# Mutating a nanobody against a YgiT-type zinc finger protein

An aspartate stood out at this site, sitting on a strand between a histidine-containing loop and a helix, and salt-bridged to an arginine of the starting binder. The target was a bacterial YgiT-type zinc finger domain-containing protein, and the binder a 126-residue nanobody. All structures here were predicted, and every verdict on binding was computed from them, not measured.

Target: MKHCSIHGCPGEYFKQVINHLVTMSGKPVIIENVPAEVCQVCGDTLLDIETAEAIEGLLANPGQPVHTVPAYAMPEKAMAA

Starting nanobody: QVQLVESGGGLVQAGGSLRLSCAASGRTLLLGNRGWFRQAQGKEREFVATINTNSGSTYYTNSVKGRFTISRDDATNTVYLQMNSLKPEDTAIYYCAARYILTDGLTVDEDYYQYWGQGTQVTVSS

Here is the predicted structure of the unmutated complex.
Amino acid sequence: MKHCSIHGCPGEYFKQVINHLVTMSGKPVIIENVPAEVCQVCGDTLLDIETAEAIEGLLANPGQPVHTVPAYAMPEKAMAA
Amino acid sequence: QVQLVESGGGLVQAGGSLRLSCAASGRTLLLGNRGWFRQAQGKEREFVATINTNSGSTYYTNSVKGRFTISRDDATNTVYLQMNSLKPEDTAIYYCAARYILTDGLTVDEDYYQYWGQGTQVTVSS
């Protein structure tokens, strides 16, 4: 078990697969199936070098999406808060 | 391959100032946690300061709070450590370090930093 690297956080990292949301050309994009270690308390996320380099390579040349998802916007009244 | 290059070290009198620079090159888009560590002769390397370049959040070890300021220039992929009111106790080799991070977290444990510079000597004379 790795102790969380964040100062004052008592958590530990657990391996899991996550989805990473990023903005590309003004649009949200999801990178699925990212292997990571995530702190159960604060959510800090460790990526190994190979995974991070793969993500950066994908962002530079994404190719065809594997599928699409619907997106919905908050009504303007809620966004004013 | 990420490379980190420190500069700005040197000899300075107590009470003086220096600014260290750490330029990063390579795959740096996700390299969002950038920090400074130091190692005095005969001692273990210790944490000094860190910044999350996604959020701009910073954290400092107690002995440098109020005297050192970490900052960034995203256009040049460079992180700075402004060191004011220097003391002889600040004499050390200063290393910049970086890790990939997807969140706004701040990492103080050197074991989690993935890339390191070569070090630059800072010497503070009394």

Numbering is sequential along each chain, not by an antibody scheme. The binder's CDR1 met the target helix around Glu56, while CDR3 stretched from the helix's start at Ile49, across the strand carrying Asp44, to the loop holding Ser5 and His7. Each design was made from, and compared with, the best so far, called the reference.

## Y100R

The binder's Tyr100, in CDR3, rested on Ile49 and Ala52 of the target helix. Y100R left the predicted hold on the target far looser, and no reliable pose emerged. A flexible, charged side chain was probably a poor cover for this nonpolar patch.

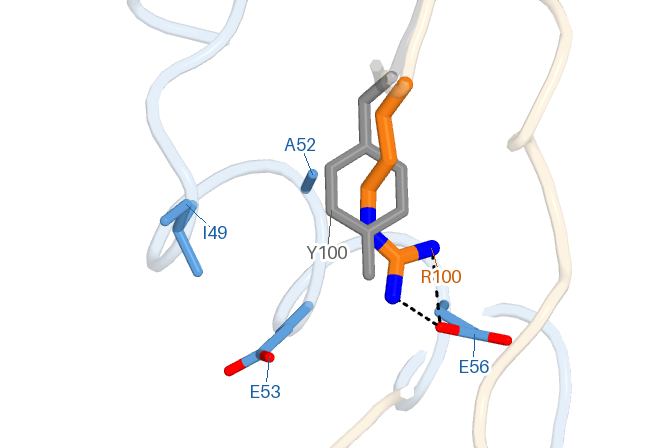
Y100R near target Ile49, Ala52, Glu53 and Glu56, with the old side chain gray, the new one orange and target residues blue. Only one of the repeated predictions is pictured each time, with dashes for its possible hydrogen bonds; a bond that most other predictions lack is treated as absent in the text.

## R99P

Arg99, also in CDR3, hydrogen-bonded to target Ser5 and formed the salt bridge with Asp44. With R99P, the modelled binder appeared to bind much less tightly and could not be placed with confidence. Proline removes the charge but also constrains the backbone, so this need not mean that arginine itself was required.

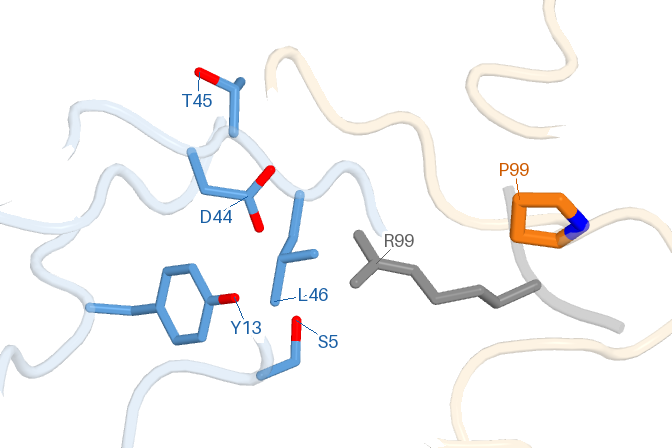
R99P beside target Ser5, Tyr13, Asp44, Thr45 and Leu46.

## V108N and Y112F

In CDR3, Val108 leaned on target His7, while Tyr112 lay against Lys2, Ser5, Tyr13 and Leu46 and hydrogen-bonded to the His3 backbone. Per the model, binding after V108N and Y112F moved neither up nor down appreciably.

Asn108 only grazed His7, and Phe112 kept the ring's packing without the hydrogen bond. The binder's Tyr59 also lost its bond to His7. These contacts seemed dispensable, although a new backbone bond from the binder's Gln1 to Glu53 may have compensated.

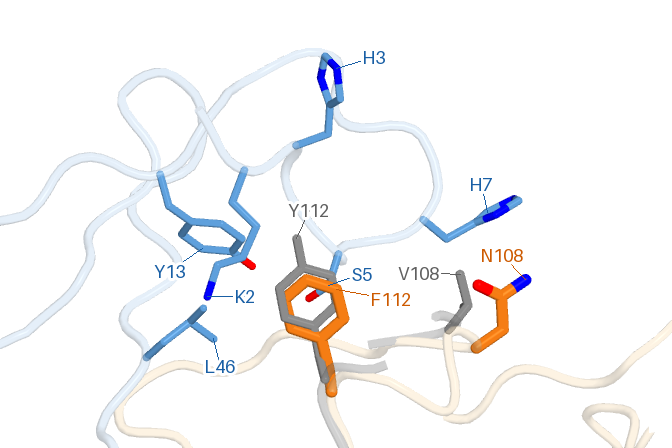
Y112F and V108N with target Lys2, His3, Ser5, His7, Tyr13 and Leu46.

## T107V

Thr107 of CDR3 sat against target Ser5. As a variant of the reference, T107V was predicted to be about as effective a binder. Valine has nearly the shape of threonine and made the same contact, suggesting that the hydroxyl contributed little here.

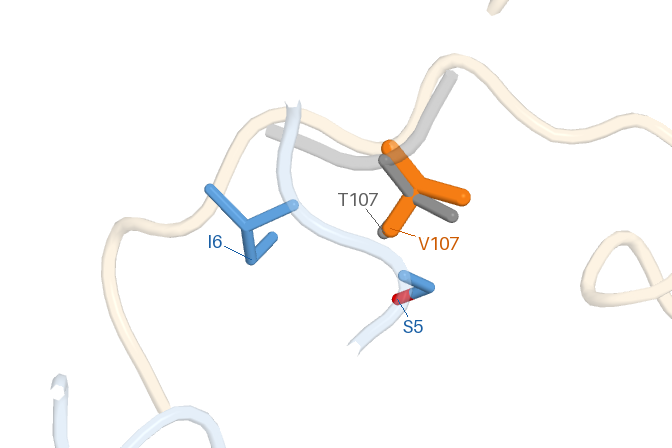
T107V next to target Ser5 and Ile6.

## Y100E

This design replaced the binder's tyrosine over target Ile49 and Ala52 with glutamate. Y100E left the computed hold looser. Glu100 still touched Ala52, but both it and the binder's Gln114 lost contact with Ile49, and its charge lay close to target Glu56. Lost nonpolar cover and repulsion plausibly outweighed a new salt bridge from the binder's Arg27 to Glu56.

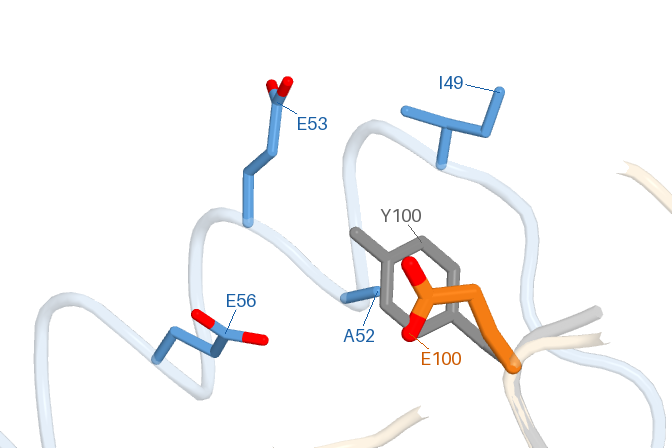
Y100E facing target Ile49, Ala52, Glu53 and Glu56.

## Y115F

Tyr115, at the end of CDR3, lay against target Ile49. With Y115F, the binder was predicted to bind more tightly, and this design became the reference. Phe115 kept the contact, and the binder's Leu30 now reached Ala52. The hydroxyl had shown no partner on the target, so a plain ring may have suited this hydrophobic spot better.

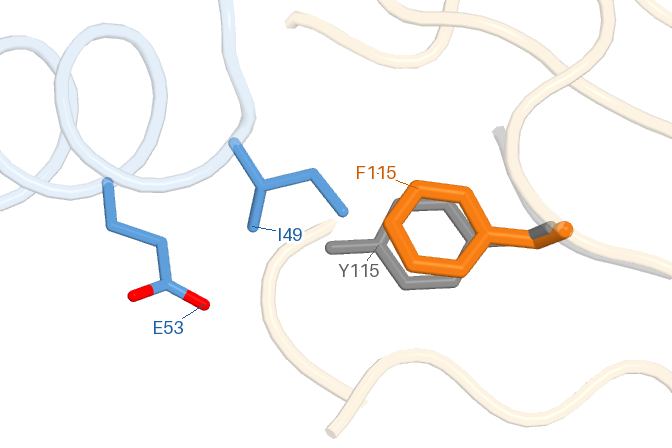
Y115F beside target Ile49 and Glu53.

## L29F and Y112N

Leu29 of CDR1 touched target Glu56 and Leu59, with a backbone hydrogen bond to Glu56. The binder's Tyr112 covered Ser5, Tyr13 and Leu46 and bonded to the His3 backbone. Per the model, binding after L29F and Y112N moved downward.

Phe29 kept its backbone bond and lay on Val22 and Leu59, whereas Asn112 gave up the packing for a hydrogen bond to Ser5. Since phenylalanine had been tolerated at 112, losing the ring was a likely cause, but neither mutation was tested alone.

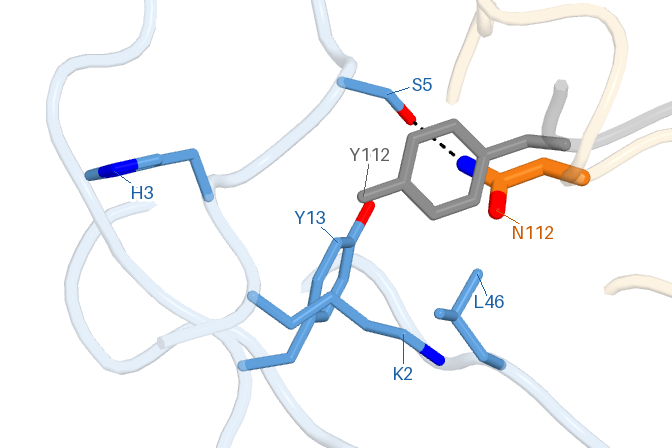
Y112N with target Lys2, His3, Ser5, Tyr13 and Leu46.

## T103G

Thr103 in CDR3 hydrogen-bonded to target Asp44. The T103G variant was, in the prediction, about as effective a binder as the reference. Gly103 made no lasting contact, so that bond apparently mattered little, perhaps because the binder's Arg99 still engaged Asp44.

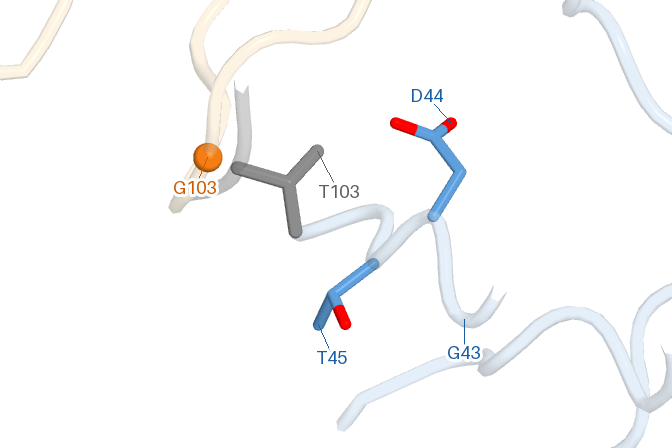
T103G beside target Gly43, Asp44 and Thr45.

## Y100E and T103V

Here the binder's Tyr100, on target Ile49 and Ala52, changed together with Thr103, a partner of Asp44. Y100E and T103V left the predicted hold far looser, with no dependable pose. Y100E alone had done less damage, so a nonpolar valine beside the carboxylate may have added to it.

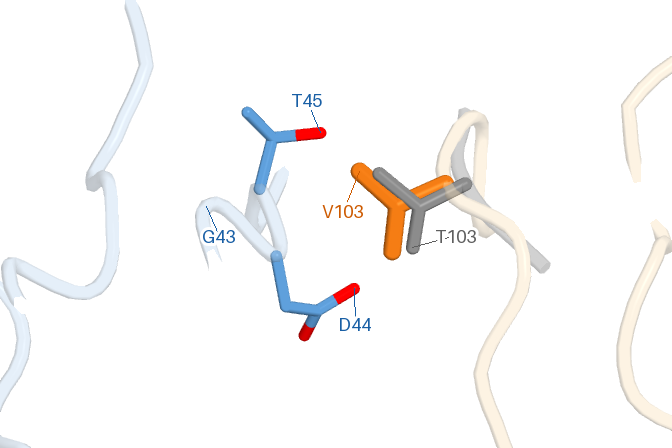
T103V, laid onto the earlier design's pose, near target Gly43, Asp44 and Thr45.

## L30S

Leu30 of CDR1 nestled against Ala52, Ile55 and Glu56 on the target helix, its backbone bonded to Glu56. With L30S, the modelled binder appeared to bind far less tightly. Ser30 kept no stable contact at all. The leucine probably acted as a hydrophobic anchor for CDR1, a job for which serine was too short and polar.

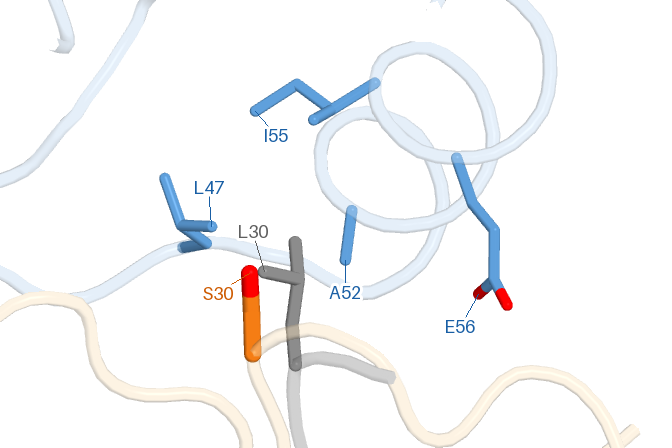
L30S facing target Leu47, Ala52, Ile55 and Glu56.

## V108H

The binder's Val108, which rested on target His7, became histidine. Per the model, binding after V108H stayed about level. His108 merely brushed His7, and the binder's Tyr59 again lost its bond there, while its Leu102 gained a backbone bond to Thr45. As with asparagine, loosening the His7 contact seemed to cost little.

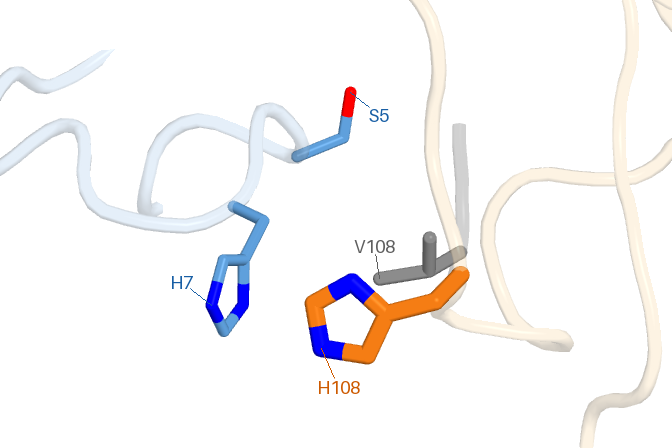
V108H near target Ser5 and His7.

## Q114Y

Gln114 of CDR3 hydrogen-bonded to the backbone of target Leu47. As a variant of the reference, Q114Y was a weaker binder in the prediction. Tyr114 lay on Ile49 but no longer bonded to Leu47. The slim amide presumably satisfied that backbone in a way a ring could not.

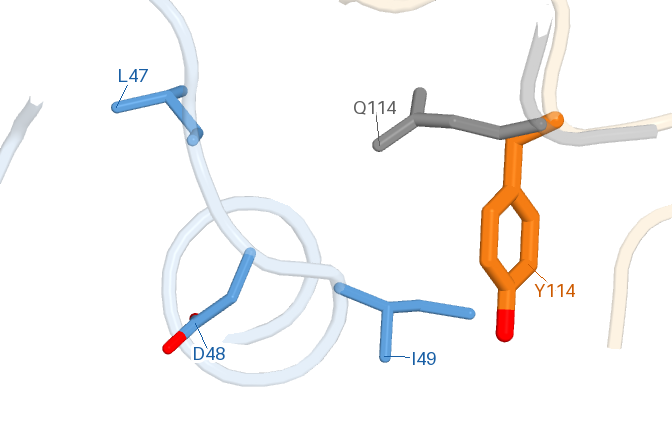
Q114Y beside target Leu47, Asp48 and Ile49.

## T103S and L106M

In CDR3, Thr103 bonded to target Asp44, and Leu106 shared a backbone hydrogen bond with His7. T103S and L106M left the computed hold much as it was. Ser103 kept the Asp44 bond and added one to the Thr45 backbone, while Met106 only skimmed Ser5, Ile6 and His7. The changes were either minor or offset each other.

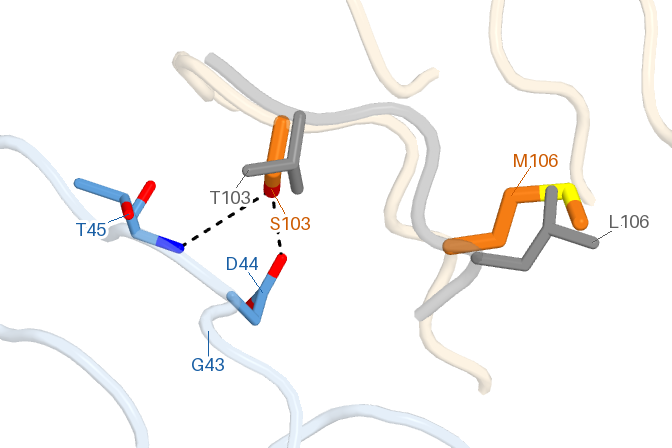
The T103S and L106M design, shown at target Gly43, Asp44 and Thr45.

## I101R

Ile101 of CDR3 scarcely reached target Ile6 and Asp44. With I101R, the binder was predicted to bind more tightly, and this design, retaining Y115F, became the reference.

Arg101 took over the Ser5 hydrogen bond and Asp44 salt bridge from the binder's Arg99, which now lay on Leu46 and bonded to the Leu47 backbone. The binder's Leu102 also gained a backbone bond with Thr45. The likely benefit was that an underused position now served the aspartate, letting its neighbours settle along the strand.

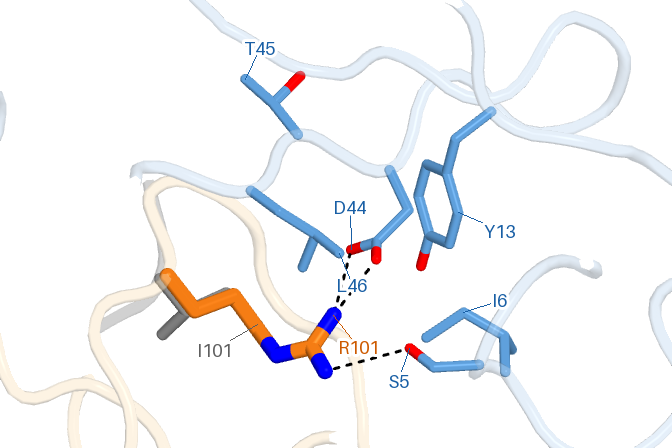
I101R among target Ser5, Ile6, Tyr13, Asp44, Thr45 and Leu46.

## T103G and F115Y

The binder's Thr103 now both touched and hydrogen-bonded to target Asp44 and Thr45, and Phe115 rested on Ile49. Per the model, binding after T103G and F115Y moved downward.

Gly103 lost its contacts, while Tyr115 stayed on Ile49. Undoing the earlier gain at 115 could account for the drop, but Thr103 had more to lose than when glycine was first tried, so either may have contributed.

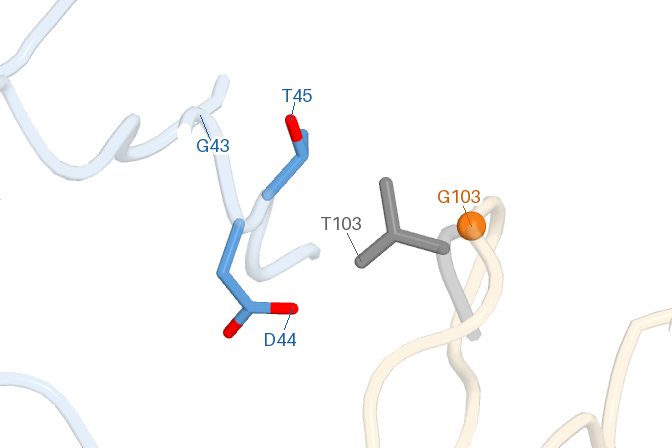
T103G with target Gly43, Asp44 and Thr45.

## Q114W

The binder's Gln114 bonded to the target's Leu47 backbone and also touched Ile49. The Q114W variant was predicted to be a far weaker binder. Trp114 lay on Asp48 and Ile49 without that bond. The binder's Arg99 also left Leu46, and its Leu102 left Thr45, suggesting that the bulky ring pried CDR3 from the strand.

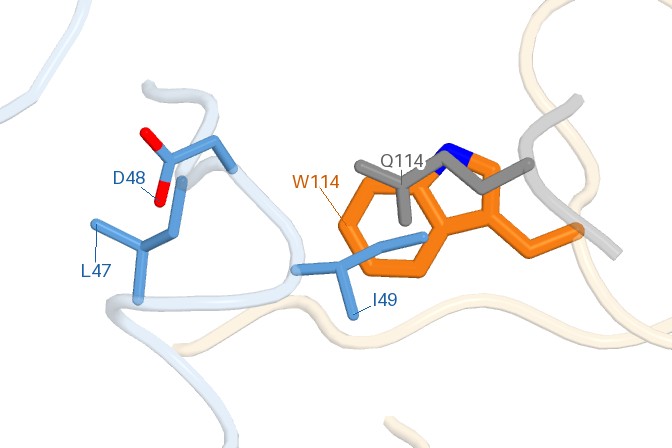
Q114W beside target Leu47, Asp48 and Ile49.

## Y100H

This time histidine replaced the binder's Tyr100 over target Ile49 and Ala52. Y100H left the modelled hold far looser. His100 touched the same residues, so its own contacts did not explain the drop, but the binder's Leu30 lost its packing and backbone bond with Glu56. The larger, less polar tyrosine may have helped seat CDR1 on the helix.

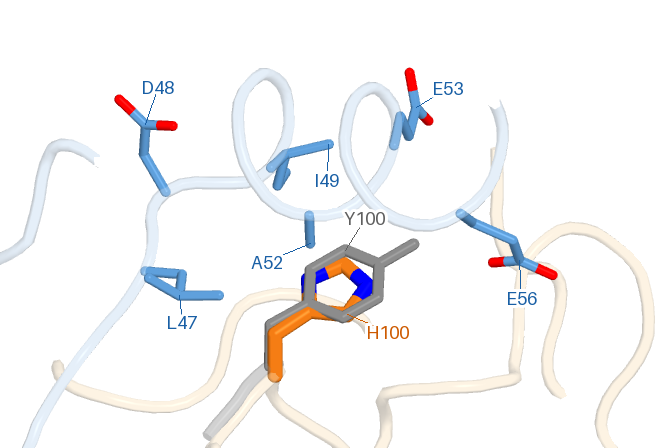
Y100H near target Leu47, Asp48, Ile49, Ala52, Glu53 and Glu56.

## Y100F and R101Y

The binder's Tyr100 covered target Ile49 and Ala52, while Arg101 engaged Ser5 and Asp44. With Y100F and R101Y, predicted binding appeared far less tight, and no trustworthy pose was found. Losing the salt bridge was a plausible cause, but every other change at 100 had also hurt, so phenylalanine could not be assumed harmless.

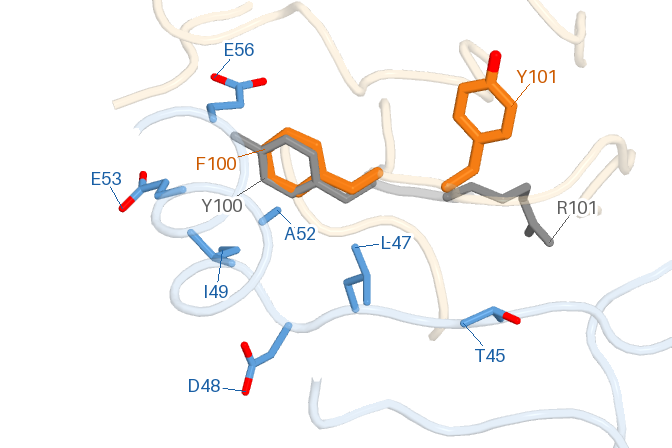
Y100F and R101Y with target Thr45, Leu47, Asp48, Ile49, Ala52, Glu53 and Glu56.

## L29I and R99M

The binder's Leu29 touched target Glu56 and bonded to it through its backbone, while Arg99 lay on Leu46 and bonded to the Leu47 backbone. Per the model, binding after L29I and R99M moved upward, making this the reference.

Ile29 kept the same contacts, and Met99 stayed on Leu46 without the hydrogen bond. The binder's Arg101 gained contact with Leu46, and its Thr107 bonded to Ser5. With Arg101 serving Asp44, a neutral, flexible chain at 99 may have suited the leucine better, though neither mutation could be credited alone.

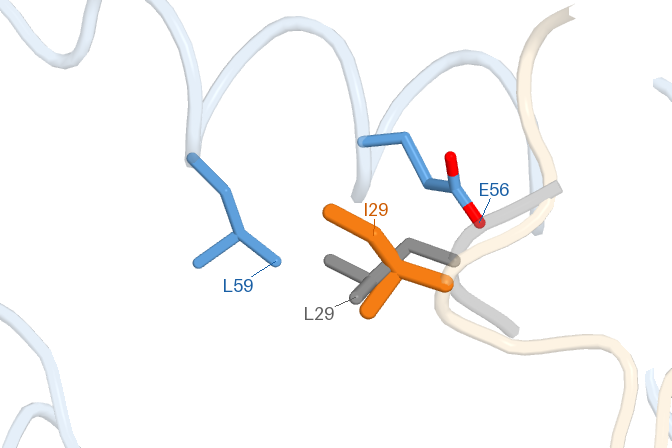
L29I beside target Glu56 and Leu59.

## The resulting nanobody

The best design overall carried L29I, R99M, I101R and Y115F. It had a confidently modelled interface and was predicted to bind far better than the start.

Final nanobody: QVQLVESGGGLVQAGGSLRLSCAASGRTILLGNRGWFRQAQGKEREFVATINTNSGSTYYTNSVKGRFTISRDDATNTVYLQMNSLKPEDTAIYYCAAMYRLTDGLTVDEDYYQFWGQGTQVTVSS

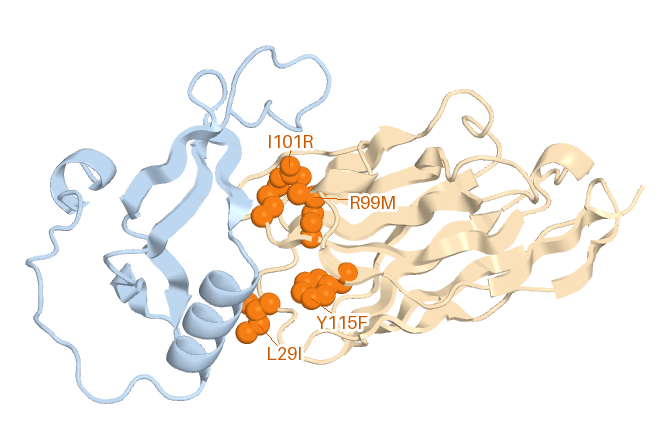
The whole final complex, with the target pale blue, the binder pale orange and the side chains that differ from the start as orange spheres.

## What the predictions favor

On the target helix, the predictions favored hydrophobic cover: the binder's Leu30 against Ala52 and Ile55, Tyr100 over Ile49 and Ala52, and Phe115 on Ile49, with the CDR1 backbone bonded to Glu56. Along the strand, they favored arginine at binder position 101 for Asp44 and Ser5, and a slim glutamine at 114 for the Leu47 backbone. With that arginine present, methionine at 99 fitted against Leu46, in company with isoleucine at 29. An aromatic ring at 112 seemed worth keeping over Tyr13 and Leu46.

Binder positions 106, 107 and 108 tolerated the changes tried, as did 103 with glycine or serine before Arg101 arrived. The predictions argued against charged residues or histidine at 100, a small polar residue at 30, proline at 99 and bulky rings at 114.